Fitting a minibinder to a phosphate ABC transporter substrate-binding protein

How does a small helical protein grip a surface where positive, negative and aromatic side chains lie close together? This site on the phosphate ABC transporter substrate-binding protein from Alteromonadaceae mixes all three, and any charge that gives up water at the interface needs a suitable partner in return.

Target sequence: MTKSLAIIWLLFSVVFSTTSFHASALNAENSIAVVVHSDSAVQSLSKAEVIDLFMGRFTETSDGEVLIPLDYKSELNLKGEFYQTLVNRSLRQVNSYWSRLLFSGRAKAPVQVNSVANLGELFNGNQHYIAYVPMNAVSEEMKIVLVLE

Starting binder, 93 residues: NKDARYIRELIDRIFVLARLLAALEKKIKSGEFLKRFRKIAKKYAKMVARFAKELPKAKDLKKLFLKYRKESTKIEDEIDDLFDDVDEAAAKQ

Computed backbone of the complex, before any changes:
């Protein structure tokens, strides 16, 4: 225990990447797309990388790309489906998770936004954002990096 | 510097896990949950000890980072699962 505390103080991160994957279109009606800006260097992400980002575990992809997760204040059905599919947890469990993580003093919660409709403007303001949307809400400003089914 | 970012992020995770374990220990009322907690805490302690030994010898800090990123997330998953189970048990009372 005390040995780990004696090694304190250095920075930095990188995660291994997964290869690109052909998206399945067969069940896209209920699918959630994880998206980045269309000009982002990130082409695809594994589910594990998306979990790491949205649950505040790490700030970078396996390739070292910094991404800033966006989350919703009011899109509760979309938000609930996202976390249930991503980590098999209800919104109540996700809220409890963030409460204890923020109490730990070293976590950064996702940036809160009001609606899916405003993502395009937000993405133009910062190309490091990552978000999730229904498949039918993917726009030209967005690039799909993972499809959750 | 990229190497410094790798190590800082791991150290931040080590601190977060320590504080989560402390918070989890305070919530446990059951001997069954305490046994699970002790197994997780032992895994955590062993991970930190290995990291401390390997860090000064590491020639590839990216590879070291990816190894401990993976191991720390597995431990965090176990912590989160135990938190959920402890909370669920409390809600049934």
């Amino acid at each position: 225990m005390t040995k780990s505390l004696a090694i304190i103080w250095l920075l930095f991160s990188v995660v291994f990447s997964t290869t690109s994957f052909h998206a399945s279109a067969l069940n896209a009606e209920n699918s959630i797309a994880v998206v980045v800006h269309s000009d982002s260097a990130v082409q695809s992400l594994s589910k594990a990388e998306v979990i790491d980002l949205f649950m505040g575990r790490f700030t970078e992809t396996s390739d070292g790309e910094v991404l800033i997760p966006l989350d919703y204040k009011s899109e509760l059905n979309l938000k609930g489906e996202f976390y249930q599919t991503l980590v098999n947890r209800s919104l109540r469990q996700v809220n409890s998770y963030w409460s204890r993580l923020l109490f730990s003093g070293r976590a950064k919660a996702p940036v809160q936004v009001n609606s899916v409709a405003n993502l395009g403007e937000l993405f133009n303001g910062n190309q490091h954002y990552i978000a999730y949307v229904p498949m039918n809400a993917v726009s030209e400003e967005m690039k799909i990096v993972l499809v959750l089914e | 510097n990229k190497d410094a970012r790798y190590i800082r992020e791991l150290i931040d995770r080590i601190f977060v896990l320590a504080r989560l374990l402390a918070a989890l220990e305070k919530k446990i009322k059951s001997g069954e949950f305490l046994k699970r907690f002790r197994k997780i805490a032992k895994k955590y302690a062993k991970m930190v000890a290995r990291f401390a030994k390997e860090l000064p010898k590491a020639k590839d800090l990216k590879k070291l980072f990816l190894k401990y990123r993976k191991e720390s997330t597995k431990i965090e998953d176990e912590i989160d699962d135990l938190f959920d189970d402890v909370d669920e048990a409390a809600a049934k009372q």

The structures and binding effects here are computed predictions, presumably reasonable guesses, and none is measured.

The binder meets the target through helices 1 and 3. Every swap is in the binder, and each mutant is compared with the parent, meaning the best design so far.

Problem: Arg19 in helix 1 rests against target Ser104 and hydrogen-bonds to its backbone. Does Arg19Lys improve complementarity at the interface?

Solution: No, predicted binding is about the same, and the parent stays. Lysine makes the same contacts, so either long, basic side chain seems to serve.

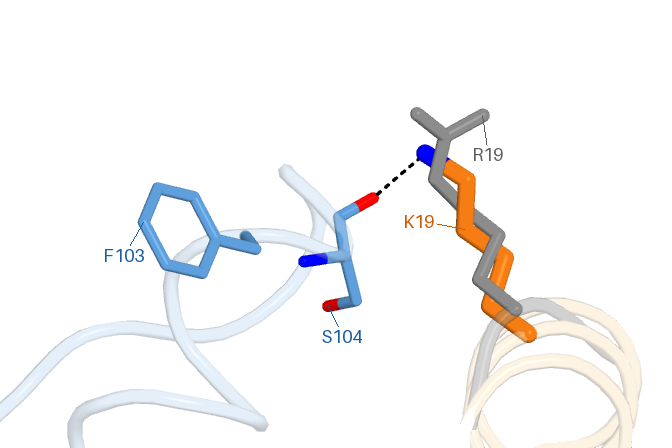
Arg19Lys beside target Phe103 and Ser104, with the old side chain gray, the new one orange and target residues blue. Throughout, dashed lines are the polar contacts of just the one model drawn; some don't hold up in repeat predictions, and the text doesn't count them.

Problem: In helix 1, Ile7 has no steady target contact, while Arg13 lies against target Arg57 and Phe58 and hydrogen-bonds to the nearby backbone. Asp77 in helix 3 forms a salt bridge with target Arg57. Do Ile7Ala, Arg13Asp and Asp77Trp make a better binder?

Solution: No, a worse one is predicted. The binder shifts, with Asp13 pairing with target Arg57 and Arg106, and Trp77 touching target Met55, Val87 and Arg89. These contacts may not repay the lost packing around Phe58.

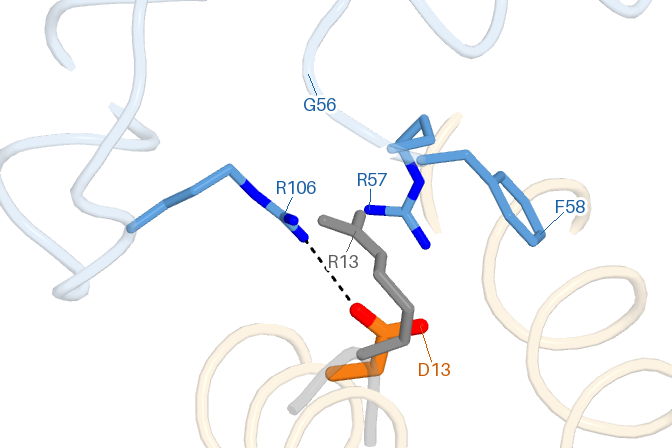
Arg13Asp with target Gly56, Arg57, Phe58 and Arg106.

Problem: Arg8 in helix 1 has no steady partner, and Arg19 touches target Ser104. Arg69 in helix 3 pairs with target Asp52, lies against Phe58 and hydrogen-bonds to the Glu60 backbone. Is the Arg8His, Arg19Leu, Arg69Asp mutant better than the parent?

Solution: No, it is predicted to be far poorer, with no reliable placement on the target. Putting an acid beside target Asp52 is a plausible cause, though the swaps are not separated.

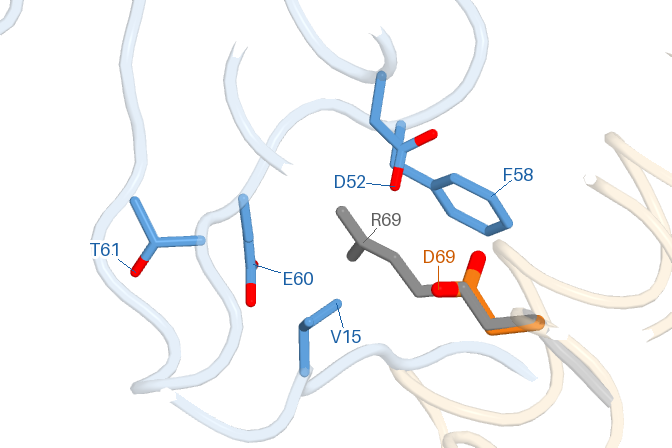
Arg69Asp laid onto the parent's pose, near target Asp52, Phe58 and Glu60.

Problem: Arg5 in helix 1 forms a salt bridge with target Glu60. Could you say whether Arg5Ser is favourable for binding?

Solution: It is neutral in the prediction and is not kept. Ser5 loses the contact, but binder Lys2 now pairs with Glu60, which probably compensates.

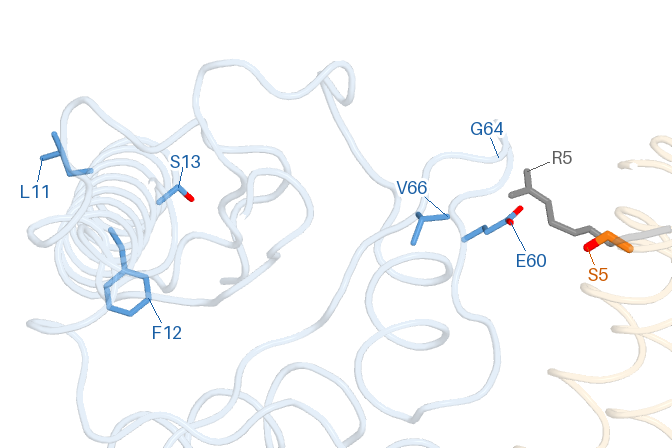
Arg5Ser near target Glu60, Gly64 and Val66.

Problem: Asp3 and Tyr6 in helix 1 lack steady partners, while Asp84 in helix 3 pairs with target Arg89 and touches Gln93. Say whether Asp3Ser, Tyr6Arg and Asp84Pro together hurt or help.

Solution: They hurt predicted binding. Arg6 pairs with target Glu60, but Pro84 only grazes Arg89 and Gln93, and the shifted binder loses the bridge from its Asp80 to target Arg100. Proline may distort helix 3.

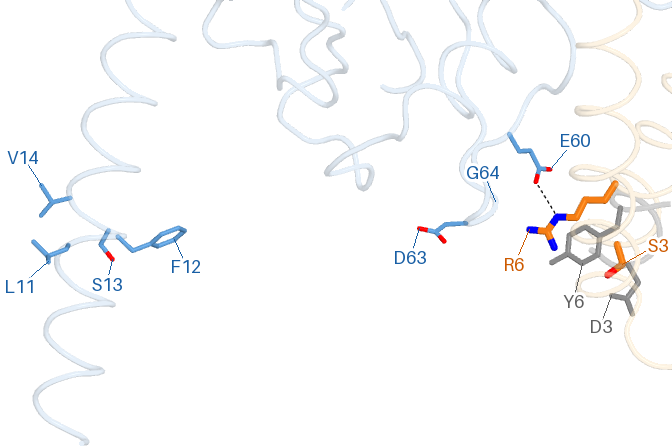
Tyr6Arg and Asp3Ser near target Glu60, Asp63 and Gly64.

Problem: Glu9 in helix 1 touches target Phe58, hydrogen-bonds to Thr59 and sits near the like-charged Glu60. Does Glu9Thr improve the fit?

Solution: No, computed binding is essentially unchanged, and the parent stays. The pose shifts and Thr9 keeps only the Phe58 contact. Relief from repulsion may offset the lost hydrogen bonds.

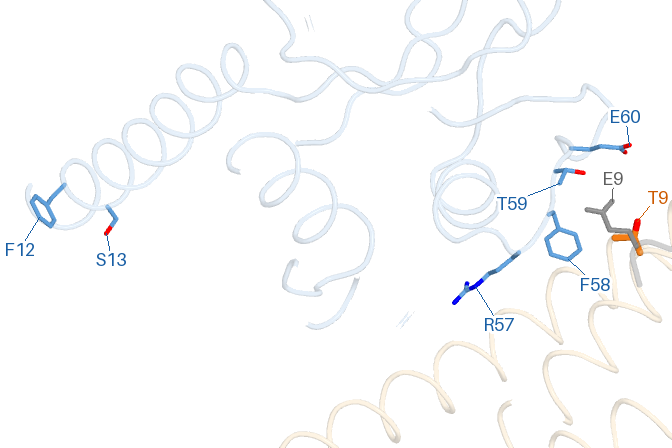
Glu9Thr with target Phe58, Thr59 and Glu60.

Problem: Arg5 pairs with target Glu60, Ile7 has no steady partner, and Phe83 in helix 3 lies against target Arg100. Do Arg5Tyr, Ile7Phe and Phe83Glu make a better binder?

Solution: No, a far worse one is predicted. No dependable bound arrangement emerges, so contacts cannot explain the loss or single out a swap.

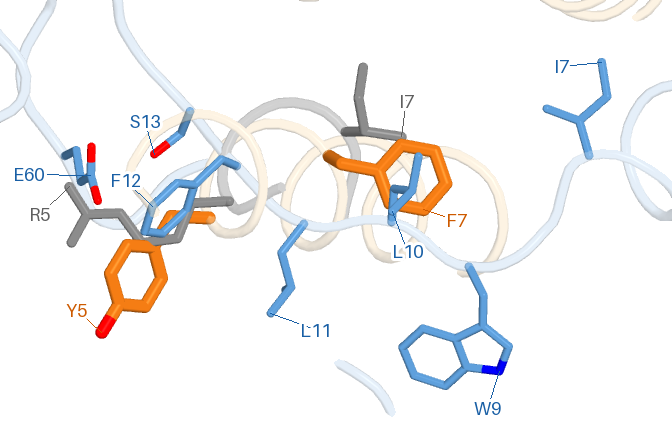
Arg5Tyr and Ile7Phe laid onto the parent's pose, near target Leu11, Phe12 and Glu60.

Problem: Neither Arg8 nor Tyr44, in helix 2, steadily touches the target, while Asp84 meets target Arg89 and Gln93. Is the Arg8Trp, Tyr44Val, Asp84Thr mutant better than the parent?

Solution: No, it is modelled as a poorer binder. The pose moves, Thr84 only brushes those partners, and binder Phe15 leaves target Arg106. A short, branched threonine may suit this helical position poorly, though the other swaps could unsettle the fold.

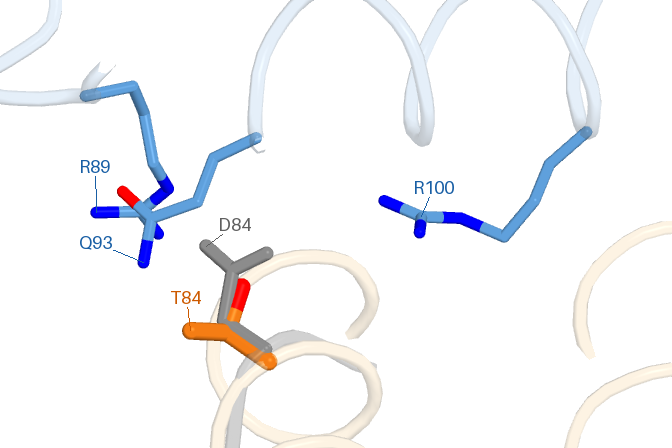
Asp84Thr with target Arg89, Gln93 and Arg100.

Problem: Asp12 in helix 1 pairs with target Arg106, Arg69 pairs with target Asp52, and Phe83 touches target Arg100. Is the combination Asp12Tyr, Arg69Met and Phe83Tyr favourable?

Solution: No, it is predicted to be strongly unfavourable, and the binder's position becomes uncertain. Removing the charges behind those salt bridges is a likely reason. Losing Arg69 again accompanies a large drop, although never as a lone swap.

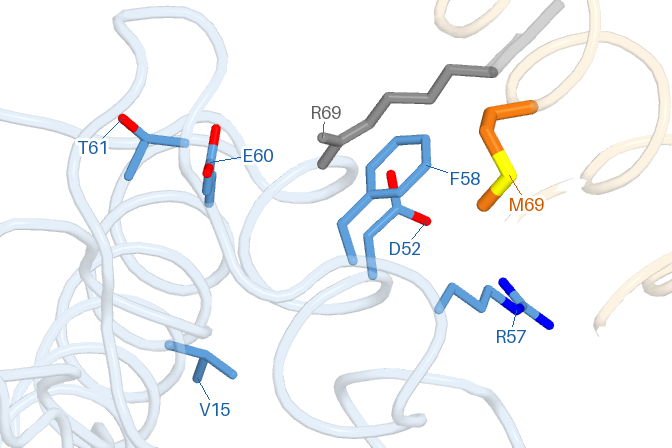
Arg69Met near target Asp52, Phe58 and Glu60.

Problem: Tyr6 has no steady partner, Phe83 touches target Arg100, and Asp84 pairs with target Arg89. Say whether Tyr6Met, Phe83Gln and Asp84Glu hurt or help.

Solution: Neither, by prediction, so they are dropped. In a shifted pose, Met6 reaches target Gly64, Gln83 still touches Arg100, and Glu84 pairs with Arg100 while contacting Arg89 and Gln93. Binder Asp80 loses its own bridge to Arg100, so gains and losses may cancel.

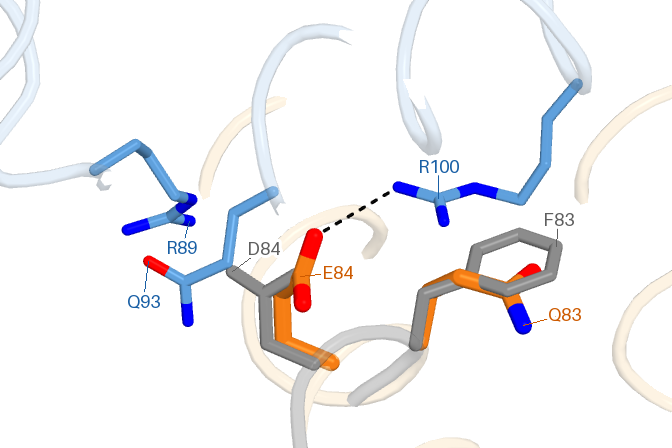
Asp84Glu and Phe83Gln with target Arg89, Gln93 and Arg100.

Problem: Ala4 in helix 1 has no steady partner. Glu9 meets target Phe58 and Thr59 near Glu60, Arg19 meets target Ser104, and Asp84 meets target Arg89 and Gln93. Do Ala4Ser, Glu9Gln, Arg19Lys and Asp84Asn improve complementarity?

Solution: Yes, predicted binding improves, and this mutant becomes the parent. The pose shifts, Gln9 only skims its loop, and Lys19 and Asn84 stay against target Ser104 and Gln93 respectively. Binder Asp80 trades target Arg57 for Arg89. Less repulsion near Glu60 might contribute, but Glu9Thr also removes that charge without benefit, so the contacts leave the gain unexplained.

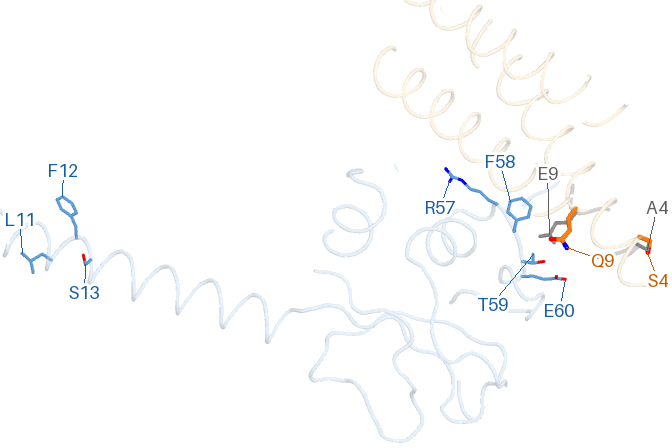
Glu9Gln and Ala4Ser near target Phe58, Thr59 and Glu60.

Problem: Arg13 lies against target Arg57 and Phe58, Asp80 in helix 3 bridges target Arg89 and Arg100, and Asn84 touches target Gln93. Do Arg13Asp, Asp80Asn and Asn84Asp make a better binder?

Solution: No, a much worse one is expected. Asp84 takes over the salt bridges, while Asn80 touches target Tyr97 and hydrogen-bonds to Arg100. Asp13 pairs with target Arg106, which loses contact with binder Asp12 and Phe15. An acid at position 13 may again cost useful packing, and neutralizing position 80 may add to the harm.

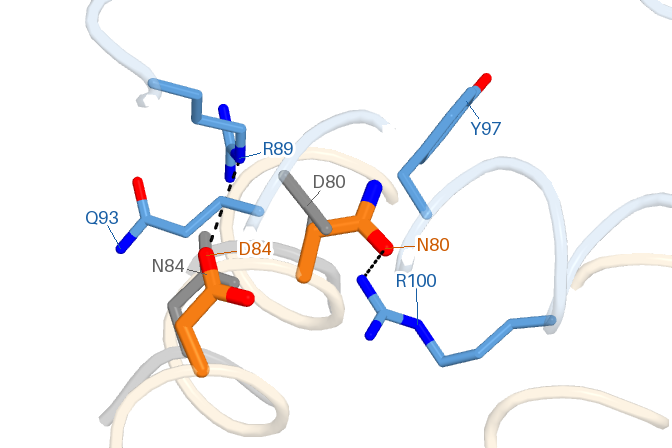
Asp80Asn and Asn84Asp with target Arg89, Gln93, Tyr97 and Arg100.

Problem: Along helix 3, Leu66 touches target Ser62 and Asp80 bridges target Arg89 and Arg100. Phe83 rests on that same Arg100, which Asp87 just grazes. Is the Leu66His, Asp80Val, Phe83Tyr, Asp87Lys mutant better than the parent?

Solution: No, it is predicted to bind far more poorly, and it cannot be placed with confidence. Removing acids and adding a lysine opposite the target's arginines probably spoils the charge match.

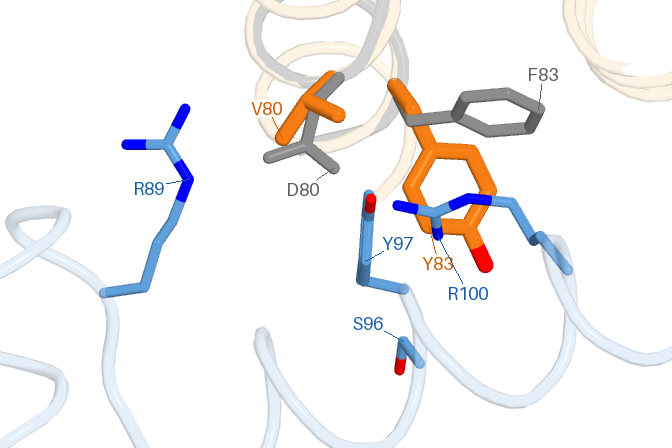
Asp80Val and Phe83Tyr laid onto the parent's pose, near target Arg89, Tyr97 and Arg100.

Problem: Thr73 in helix 3 sits against target Phe58. Could you say whether Thr73Ser is a favourable change?

Solution: Yes, it is predicted to be favourable and is carried forward. Ser73 hydrogen-bonds to target Asp52. This lone swap earns the credit, perhaps because shedding a methyl group lets the hydroxyl turn toward the acid.

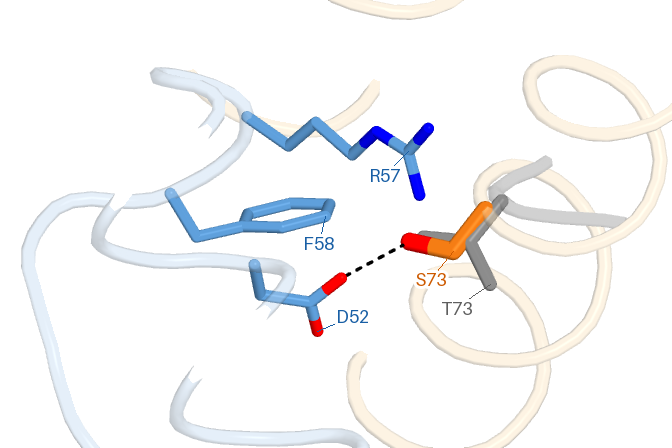
Thr73Ser with target Asp52, Arg57 and Phe58.

Problem: In helix 1, Arg13 lies against target Arg57 and Phe58, and Ala23 has no steady partner. Glu76 in helix 3 pairs with target Arg57 and hydrogen-bonds to Tyr97. Say whether Arg13Gln, Ala23Gly and Glu76Ser hurt or help.

Solution: They help predicted binding, and all three enter the parent. Gln13 keeps the packing, and Ser76 touches Arg57 without a salt bridge. Glutamine may offer reach without repelling Arg57, making an acid at position 76 less necessary, but no swap is tested alone.

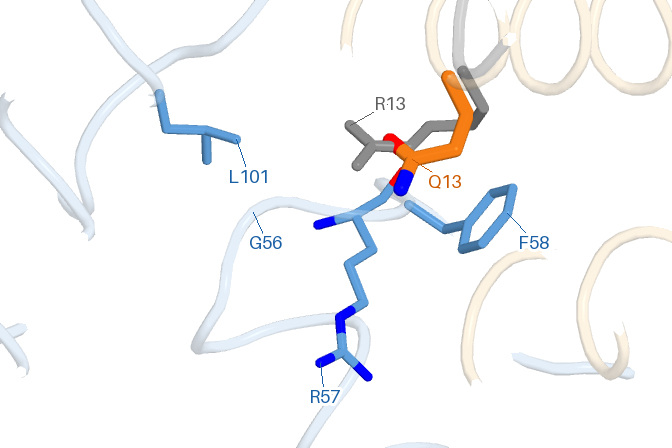
Arg13Gln with target Gly56, Arg57, Phe58 and Leu101.

Problem: Asp12 pairs with target Arg106. In helix 3, Phe65 touches target Phe58 and Glu88 has no steady partner. Do Asp12Asn, Phe65Tyr and Glu88Asp improve the fit?

Solution: No, modelled binding is about the same, and the parent stays. Asn12 hydrogen-bonds to Arg106, Tyr65 still meets Phe58, and Asp88 pairs with target Arg92, while binder Leu10 leaves Phe58. The exchanges appear roughly even.

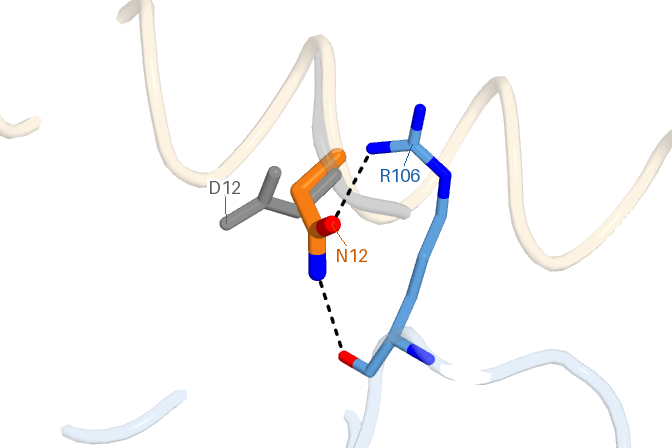
Asp12Asn beside target Arg106.

The best design overall carries Ala4Ser, Glu9Gln, Arg13Gln, Arg19Lys, Ala23Gly, Thr73Ser, Glu76Ser and Asp84Asn. It is predicted to bind far better than the start, with a confidently modelled interface.

Final sequence: NKDSRYIRQLIDQIFVLAKLLAGLEKKIKSGEFLKRFRKIAKKYAKMVARFAKELPKAKDLKKLFLKYRKESSKISDEIDDLFNDVDEAAAKQ

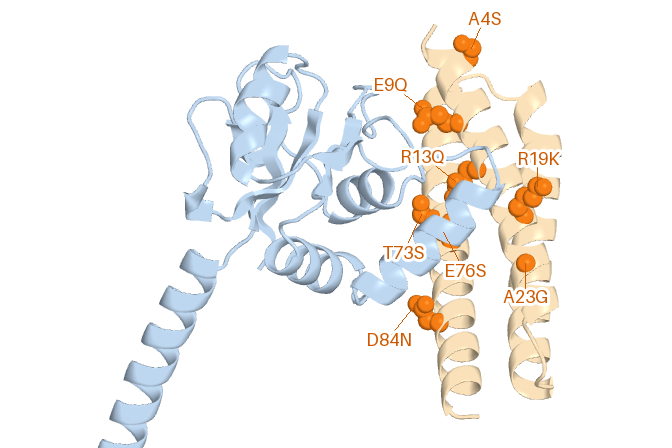
The whole final complex, with the target pale blue, the binder pale orange and side chains that differ from the start as orange spheres.

Around target Asp52, Arg57 and Phe58, the predictions favor a binder with arginine at 69, serine at 73, an aromatic ring at 65 and neutral glutamines at 9 and 13. Only the gain from Ser73 is isolated by a single swap. Opposite target Arg57, Arg89 and Arg100, they favor an acidic face on helix 3, with Asp77, Asp80, Asp81 and Asp87 retained, although serine can serve at 76. Binder position 84 accepts Asn, Asp or Glu, all of which reach target Gln93. Position 12 suits a polar partner for target Arg106, position 19 takes either lysine or arginine, and Arg5 is dispensable.

The predictions argue against replacing binder Arg69, placing aspartate at 13, putting proline or threonine at 84, and stripping the acids that face target Arg100. Each of these warnings rests on mutants with several swaps.